Mutating a minibinder against an actinomycete helix-turn-helix protein

The target was a helix-turn-helix domain-containing protein from Actinomycetes.

Target sequence: MKAESRRAALTREELLALPAVIDLQTAARAFGMGRTKAYDLARAGEFPCRVLRINNIYHVPTAELLRVLGVSEDSTDPVDDGPER

Starting binder sequence: SSQELLLRFYNLVARVIEKEGIEYMEEIAEKIKSGKMSKDKFVDIIMKLIKEVDPNISAKEFEKQKKLLQSEDGIYFFFVIVPEIRDRLKALQ

Predicted complex (target, then binder):
């Protein structure tokens, strides 16, 4: 197995700190896939979450990434004075 | 870059929500999703609101944002970020 995915997994804290939209390569790391596979899937319309194509560049809305990964967990907590979200 | 364009759009929509209220923006999002509002009217409303929150926006940037919002992917991004911004605002309460 190649080590190109050595930062493949993002922690929950890293995922929640992402900007509102990220590039395809960053989203691919969250799924543990390399750049080549990610672009092949995006071109085929088979990337695991919705991909935006703006000016021929692929982008992923972070909220969609979190939803697909189950990290956007509204089940983490309701707002109860907890700082986490 | 197109990421910067999308992030600027996100920030502008957040400012519109802060000024106009989340309920109004959710209503607009629902009307375009349900077909009760035409795409042209949607673009016109949102671009007017953007101009109100950023009156110094350059003509070039305004047109970039308008073209984004006219696109299928731009409209989809709008649908994603409105509830995300709502949830972030609730978490601050």
């Amino acid at each position: 197995m190649k080590a190109e995915s050595r930062r493949a997994a993002l922690t929950r804290e890293e995922l929640l700190a992402l900007p509102a939209v990220i590039d395809l390569q960053t989203a691919a790391r969250a799924f543990g896939m390399g750049r080549t596979k990610a672009y092949d899937l995006a071109r085929a319309g088979e990337f695991p979450c919705r991909v935006l194509r703006i000016n021929n560049i692929y982008h992923v809305p972070t909220a969609e990434l979190l939803r697909v990964l189950g990290v956007s967990e509204d089940s983490t907590d309701p707002v109860d004075d907890g700082p986490e979200r | 870059s197109s990421q910067e364009l999308l992030l600027r759009f996100y920030n502008l929509v957040a400012r519109v929500i802060e000024k106009e209220g989340i309920e109004y923006m959710e209503e607009i999002a629902e009307k375009i999703k349900s077909g009760k509002m035409s795409k042209d009217k949607f673009v016109d409303i949102i671009m007017k609101l953007i101009k109100e929150v950023d009156p110094n926006i350059s003509a070039k940037e305004f047109e970039k944002q308008k073209k984004l919002l006219q696109s299928e992917d731009g409209i989809y991004f709008f649908f994603v970020i409105v509830p995300e911004i709502r949830d972030r605002l609730k978490a601050l309460q």

Every structure and binding outcome described here was computed rather than measured.

Design 1. Leu68Phe/Glu72Thr changed a binder leucine that packed on target Ile54 and a glutamate that grazed target Arg50. On this prediction, the pair would make binding weaker than for the starting sequence, which remained the parent sequence. Phe68 and Thr72 kept the same partners, so the contacts did not explain the decline, although losing a negative charge near Arg50 may have contributed.

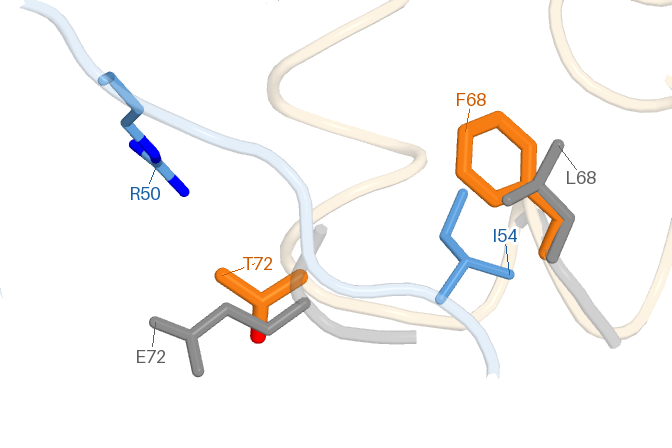
Leu68Phe/Glu72Thr beside target Arg50 and Ile54, with old side chains gray, new ones orange and target residues blue. These views use one predicted model apiece and draw its polar contacts as dashes; some don't hold up in repeat predictions, and the text doesn't count them.

Design 2. In Arg8Asn/Asn11Asp/Tyr76Trp, only Tyr76 had steadily touched the target, packing on its Arg50, Leu52 and Glu64 and hydrogen-bonding to Glu64. With these mutations, the predicted association seemed to improve, and they entered the parent sequence. Trp76 gave up the hydrogen bond but extended the packing to target Pro61, while binder Leu68 loosened from Ile54. The broader indole ring may have covered this patch better, but its effect was not separated from those of the other mutations, which made no steady contact.

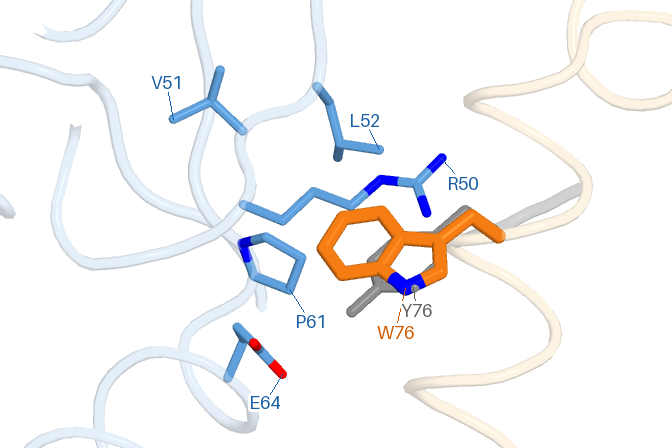
Tyr76Trp against target Arg50, Leu52, Pro61 and Glu64.

Design 3. Ser2Thr/Asp73Tyr/Ala91Lys altered a serine that packed on target Ile54 and His59 and hydrogen-bonded to the histidine. Binder Asp73 lay against target Leu52 and hydrogen-bonded to the backbone of Arg53, while Ala91 brushed target Asp74. The predicted effect on affinity was severely detrimental, and the mutations were dropped. No reliable bound arrangement emerged. Replacing a small backbone-binding carboxylate with a bulky ring was one plausible cause.

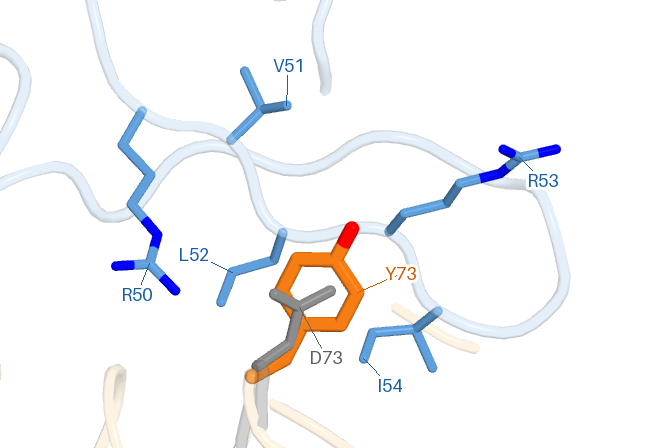
Asp73Tyr, overlaid on the parent's pose, near target Arg50, Leu52 and Arg53.

Design 4. Asp87Val replaced a residue in binder helix 5 that had no steady target contact. So edited, the binder was predicted to bind less strongly, and the aspartate stayed. Val87 only grazed target Glu73, which explained little. Valine's low helix propensity may have mattered.

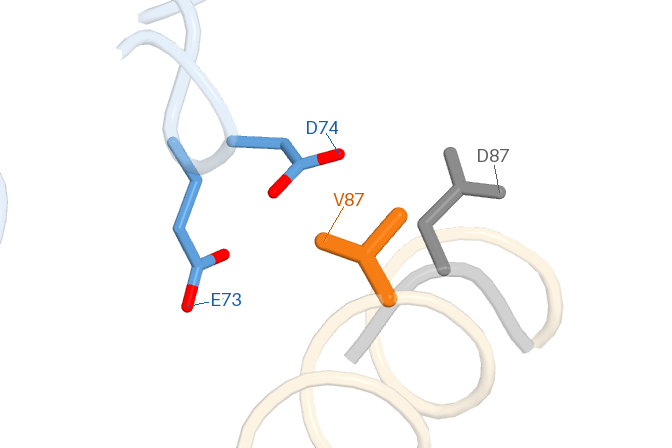
Asp87Val near target Glu73 and Asp74.

Design 5. Leu6Tyr/Val80Leu enlarged binder Leu6, which nestled among target Val21, Leu52, Ile54 and His59, and Val80, which rested on target Pro61. On this prediction, the pair would make binding much weaker, and it was discarded. The binder could not be placed with confidence. Tyrosine may have been too large and polar for the leucine's mostly hydrophobic site, though Leu80 could also have crowded the interface.

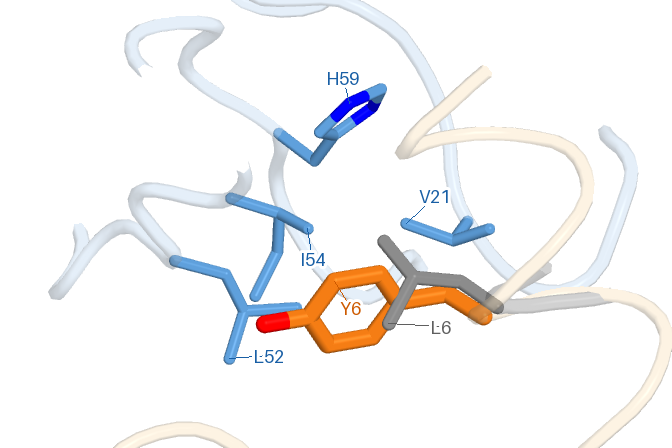
Leu6Tyr, overlaid on the parent's pose, among target Val21, Leu52, Ile54 and His59.

Design 6. Phe77Val shortened a helix 5 side chain that packed on target Val21, Leu52 and Pro61. With this mutation, the modelled association seemed to deteriorate sharply, so Phe77 was retained. There was no dependable model of the complex. Valine is also hydrophobic, so the result suggested that this patch needed the size or shape of the ring as well.

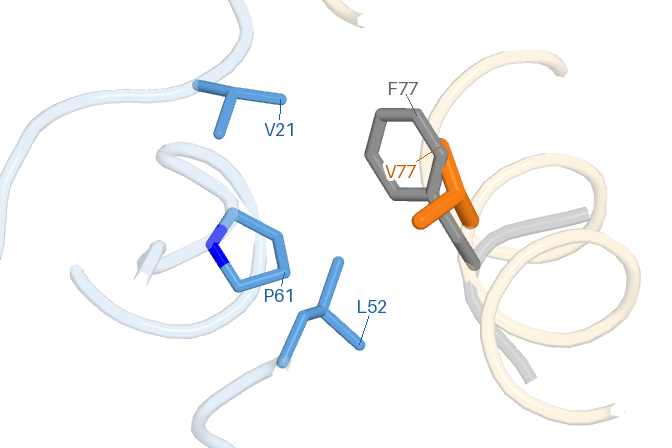
Phe77Val facing target Val21, Leu52 and Pro61.

Design 7. Gln3Arg/Leu68Tyr/Asp73Met changed the glutamine that packed on target Val21 and hydrogen-bonded to its backbone, the leucine that now skimmed Ile54, and the aspartate bonded to the Arg53 backbone. The expected effect on affinity was highly detrimental, and the parent sequence stood. The binding mode became uncertain. Methionine could not reproduce the aspartate's hydrogen bond, and arginine may have fitted poorly at Val21, but neither was tested alone.

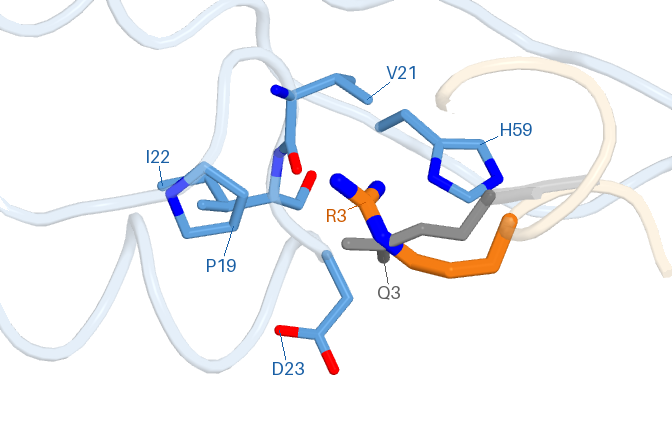
Gln3Arg, overlaid on the parent's pose, near target Val21, Asp23 and His59.

Design 8. Asp73Asn/Phe77Lys changed two binder residues that touched target Leu52, the first also bonding to the Arg53 backbone and the second also covering Val21 and Pro61. Edited in this way, the binder was predicted to bind far less strongly, and neither mutation was kept. No convincing complex formed in the model. A charged lysine on the hydrophobic patch could have sufficed to explain this, leaving the effect of asparagine unknown.

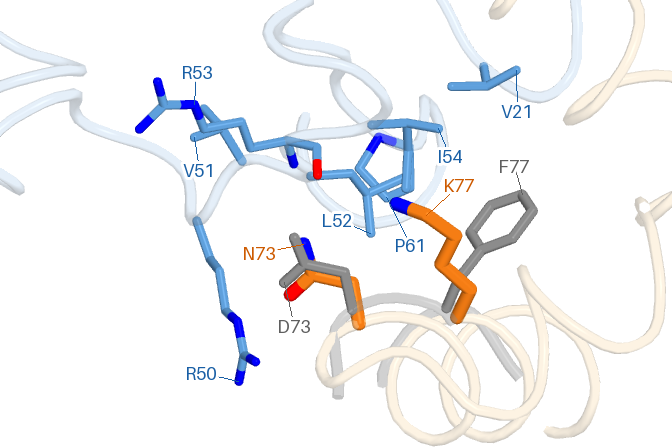
Asp73Asn/Phe77Lys, overlaid on the parent's pose, near target Val21, Leu52, Arg53 and Pro61.

Design 9. Leu6His/Asp87Tyr replaced the leucine seated among target Val21, Leu52, Ile54 and His59, along with an aspartate lacking steady contacts. On this prediction, the pair would weaken binding greatly, and it was rejected. The binder's position could not be established. Histidine, like tyrosine earlier, put a polar ring where an aliphatic chain had fitted, although losing Asp87 had also been unfavorable in design 4.

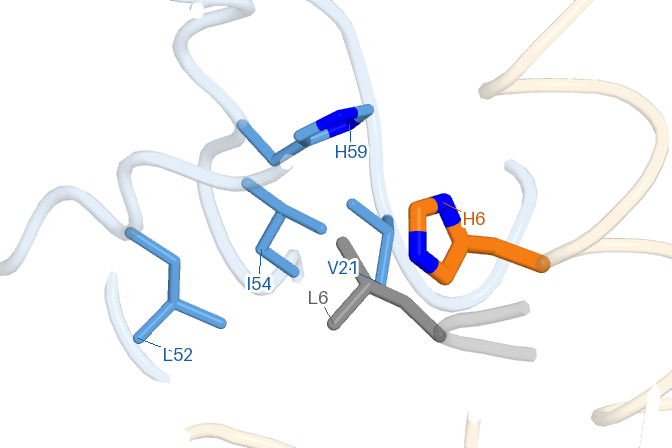
Leu6His among target Val21, Leu52, Ile54 and His59.

Design 10. Gln3Val/Leu68Gln removed the amide that bonded to the target's Val21 backbone and the leucine at the edge of Ile54. With both mutations, the computed association seemed to deteriorate greatly, and the parent sequence was unchanged. No trustworthy arrangement was found. Valine's side chain cannot form hydrogen bonds, a likely cost, but a polar residue at position 68 might also have disturbed the binder's own packing.

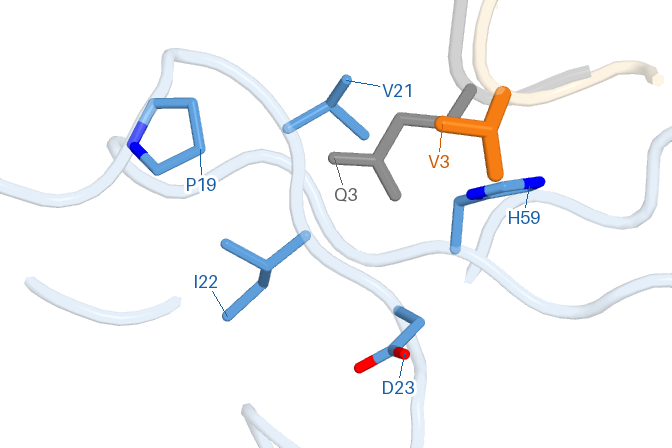
Gln3Val, overlaid on the parent's pose, near target Val21, Ile22 and His59.

Design 11. Lys64Arg/Pro83Asp changed residues in binder helices 4 and 5, neither in steady contact with the target. The predicted effect on affinity was beneficial, and both joined the parent sequence. The new side chains made no lasting contact either, so the interface offered no direct explanation. Removing a proline may have steadied helix 5, which carried much of the binding surface, but that mutation was not isolated.

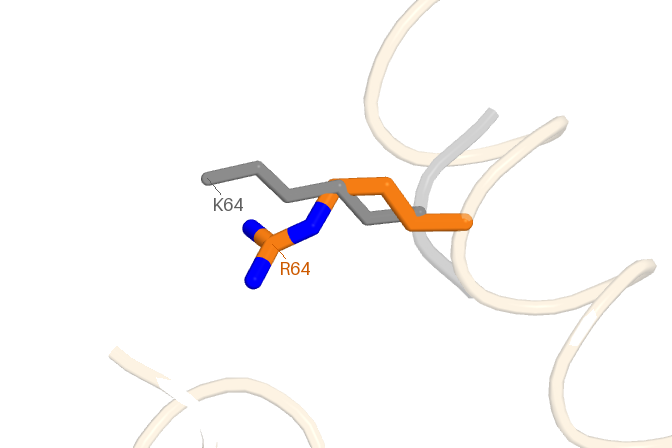
Lys64Arg, with no target residue close enough to be drawn.

Design 12. Gln3Phe/Leu68Tyr replaced the glutamine, now hydrogen-bonded to both target His59 and the Val21 backbone, and the leucine that brushed Ile54. With this pair, the binder was expected to bind less strongly, so it was set aside. Phe3 packed on target Val21, Ile22, Asp23 and His59, and Tyr68 on Ile54. However, the glutamine's hydrogen bonds vanished, as did binder Ser2's packing on His59 and binder Asp73's bond to the Arg53 backbone. Added nonpolar contact apparently did not repay these losses.

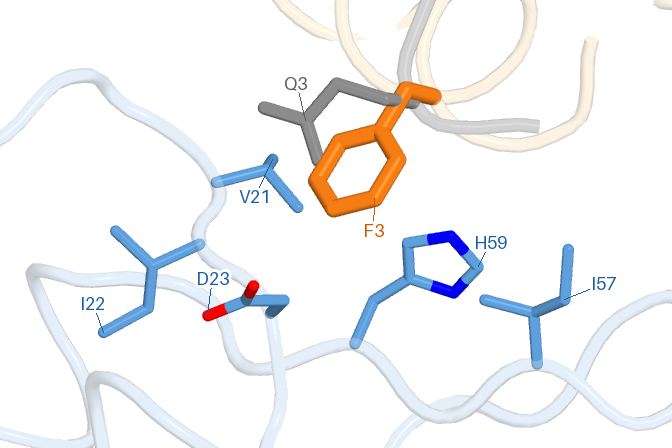
Gln3Phe against target Val21, Ile22, Asp23 and His59.

Design 13. Ile32Leu exchanged isomers in binder helix 2, at a position without steady target contact. On this prediction, the mutation would make binding about the same, and the parent sequence kept its isoleucine. Leu32 also stayed clear of the target, consistent with a conservative change outside the interface.

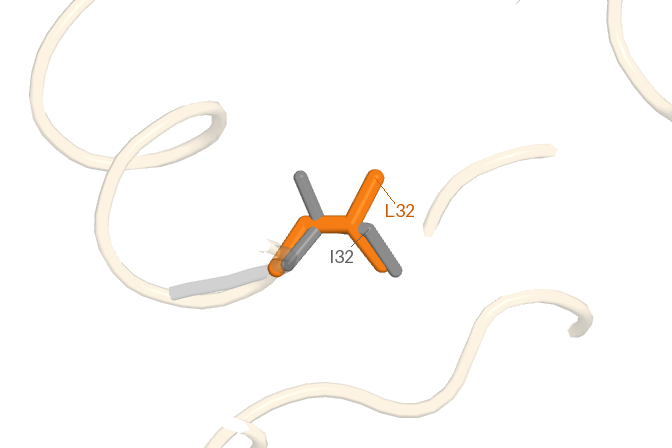
Ile32Leu, with no target residue near enough to show.

Design 14. Leu7Val/Val80Ile/Ala91Thr altered a leucine that packed on target Ala20 and Val21, a valine that now lightly touched target Pro61, Ala63 and Glu64, and an alanine with no steady partner. With these mutations, the predicted association seemed to deteriorate markedly, and none was carried forward. Val7 lost steady contact, Ile80 kept the same light contacts, and Thr91 grazed target Asp74. Shortening residue 7 was the most evident loss, though three new β-branched side chains may also have strained the helices.

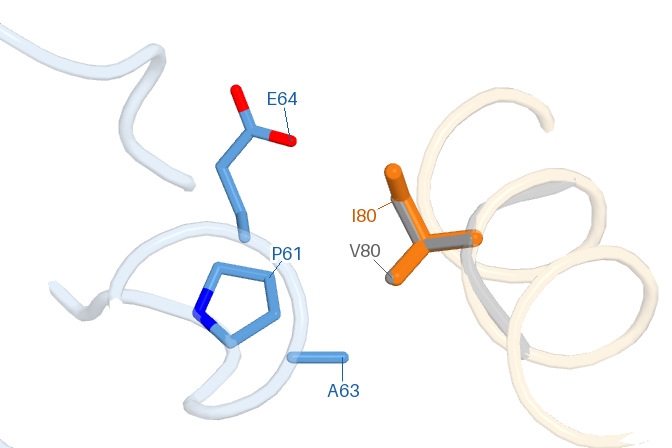
Val80Ile near target Pro61, Ala63 and Glu64.

Design 15. Leu5Ala/Glu72Leu changed two peripheral binder residues, which skimmed target Ile54 and Arg50, respectively. The computed effect on affinity was strongly detrimental, and both were abandoned. Neither replacement touched the target steadily, and binder Asp73 lost the salt bridge it made to Arg50 in the parent sequence. As in design 1, removing the neighboring negative charge may have mattered, although Leu5Ala could have shared the cost.

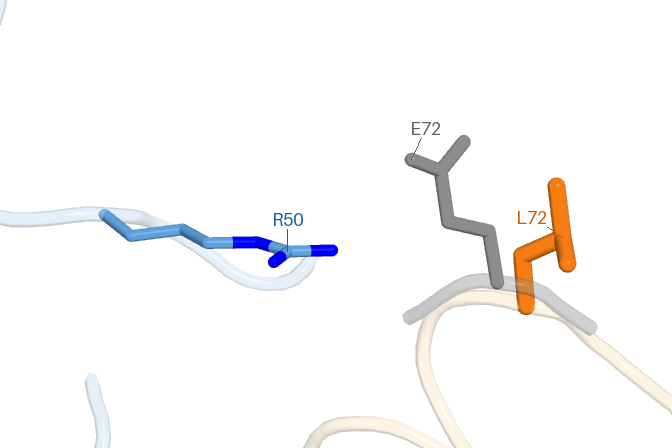
Glu72Leu near target Arg50.

Design 16. Glu20Tyr replaced a residue in binder helix 1 that had no steady target contact. So edited, the binder was predicted to bind more strongly, and Tyr20 entered the parent sequence. The tyrosine made no steady contact either. The gain belonged to this mutation, but the contacts did not account for it.

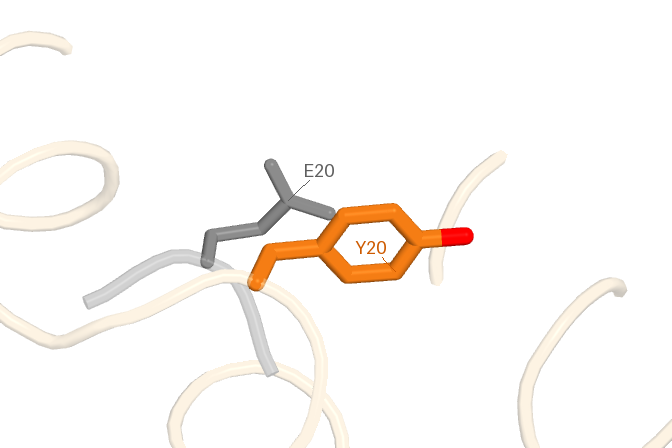
Glu20Tyr, with no target residue within drawing range.

Design 17. Phe77Arg replaced the ring covering target Val21, Leu52 and Pro61. On this prediction, the mutation would make binding far weaker, and it was not adopted. No credible bound position emerged. Arginine had ample length but brought a charge to a nonpolar surface. Together with the valine and lysine variants, it suggested a need for both bulk and hydrophobicity.

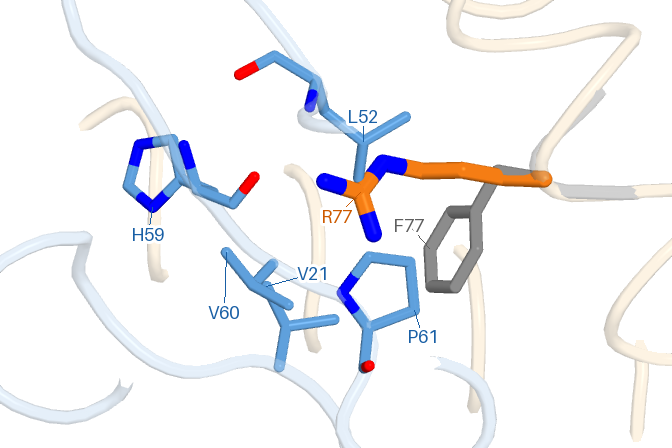
Phe77Arg, overlaid on the parent's pose, facing target Val21, Leu52 and Pro61.

Design 18. Leu7Glu/Asp73His changed the leucine on target Ala20 and Val21 and the aspartate that engaged target Arg50, Leu52 and the Arg53 backbone. With this pair, the modelled association seemed to deteriorate steeply, and the parent sequence was retained. Glu7 merely brushed target Pro19 and Val21. His73 kept the backbone hydrogen bond and packed on Leu52 and Arg53, but lacked the salt bridge to Arg50. Lost hydrophobic packing and lost charge pairing could each have contributed.

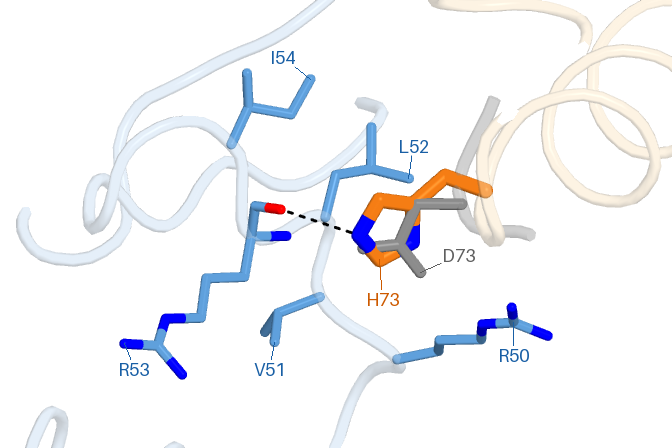
Asp73His beside target Arg50, Leu52 and Arg53.

The best sequence overall was design 16, carrying Arg8Asn/Asn11Asp/Glu20Tyr/Lys64Arg/Tyr76Trp/Pro83Asp. It was predicted to bind far better than the starting binder, with a confidently modelled interface.

Final binder sequence: SSQELLLNFYDLVARVIEKYGIEYMEEIAEKIKSGKMSKDKFVDIIMKLIKEVDPNISAKEFERQKKLLQSEDGIWFFFVIVDEIRDRLKALQ

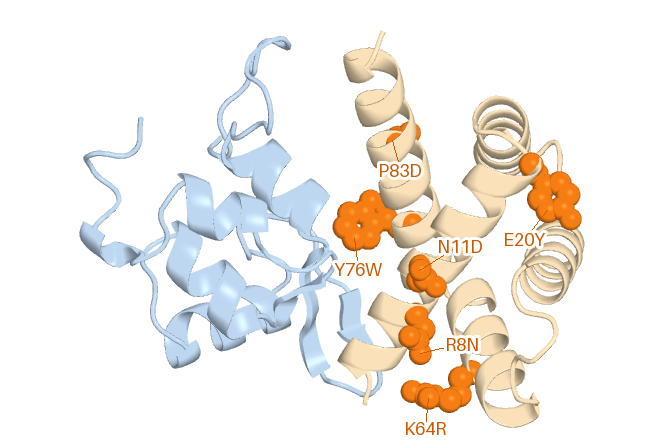
The final complex, with the target pale blue, the binder pale orange and side chains that differ from the start as orange spheres.

The predictions favored a binder that covered the target's hydrophobic surface at Val21, Leu52, Ile54 and Pro61 from helices 1 and 5. The clearest requirement was a large nonpolar side chain at binder position 77, supplied by phenylalanine. Leucines suited positions 6 and 7, and Trp76 spanned target Arg50, Leu52, Pro61 and Glu64, though these preferences came from combined mutations. Binder Tyr10 and Glu84 added packing on target Ala20 and Ala63, respectively.

Around this core, the predictions favored specific polar partners: binder Ser2 for target His59, Gln3 for His59 and the Val21 backbone, and Asp73 for Arg50 and the Arg53 backbone. Binder Arg88 also formed a salt bridge with target Glu73, though its value was untested.

The changes to avoid, on these predictions, were small or charged residues at binder position 77 and valine at 87. With less certainty, they included polar rings at 6, shorter or charged side chains at 7, replacement of Gln3, and loss of the acids at 72 and 73. Positions without steady target contact also deserved attention, since some predicted gains arose there.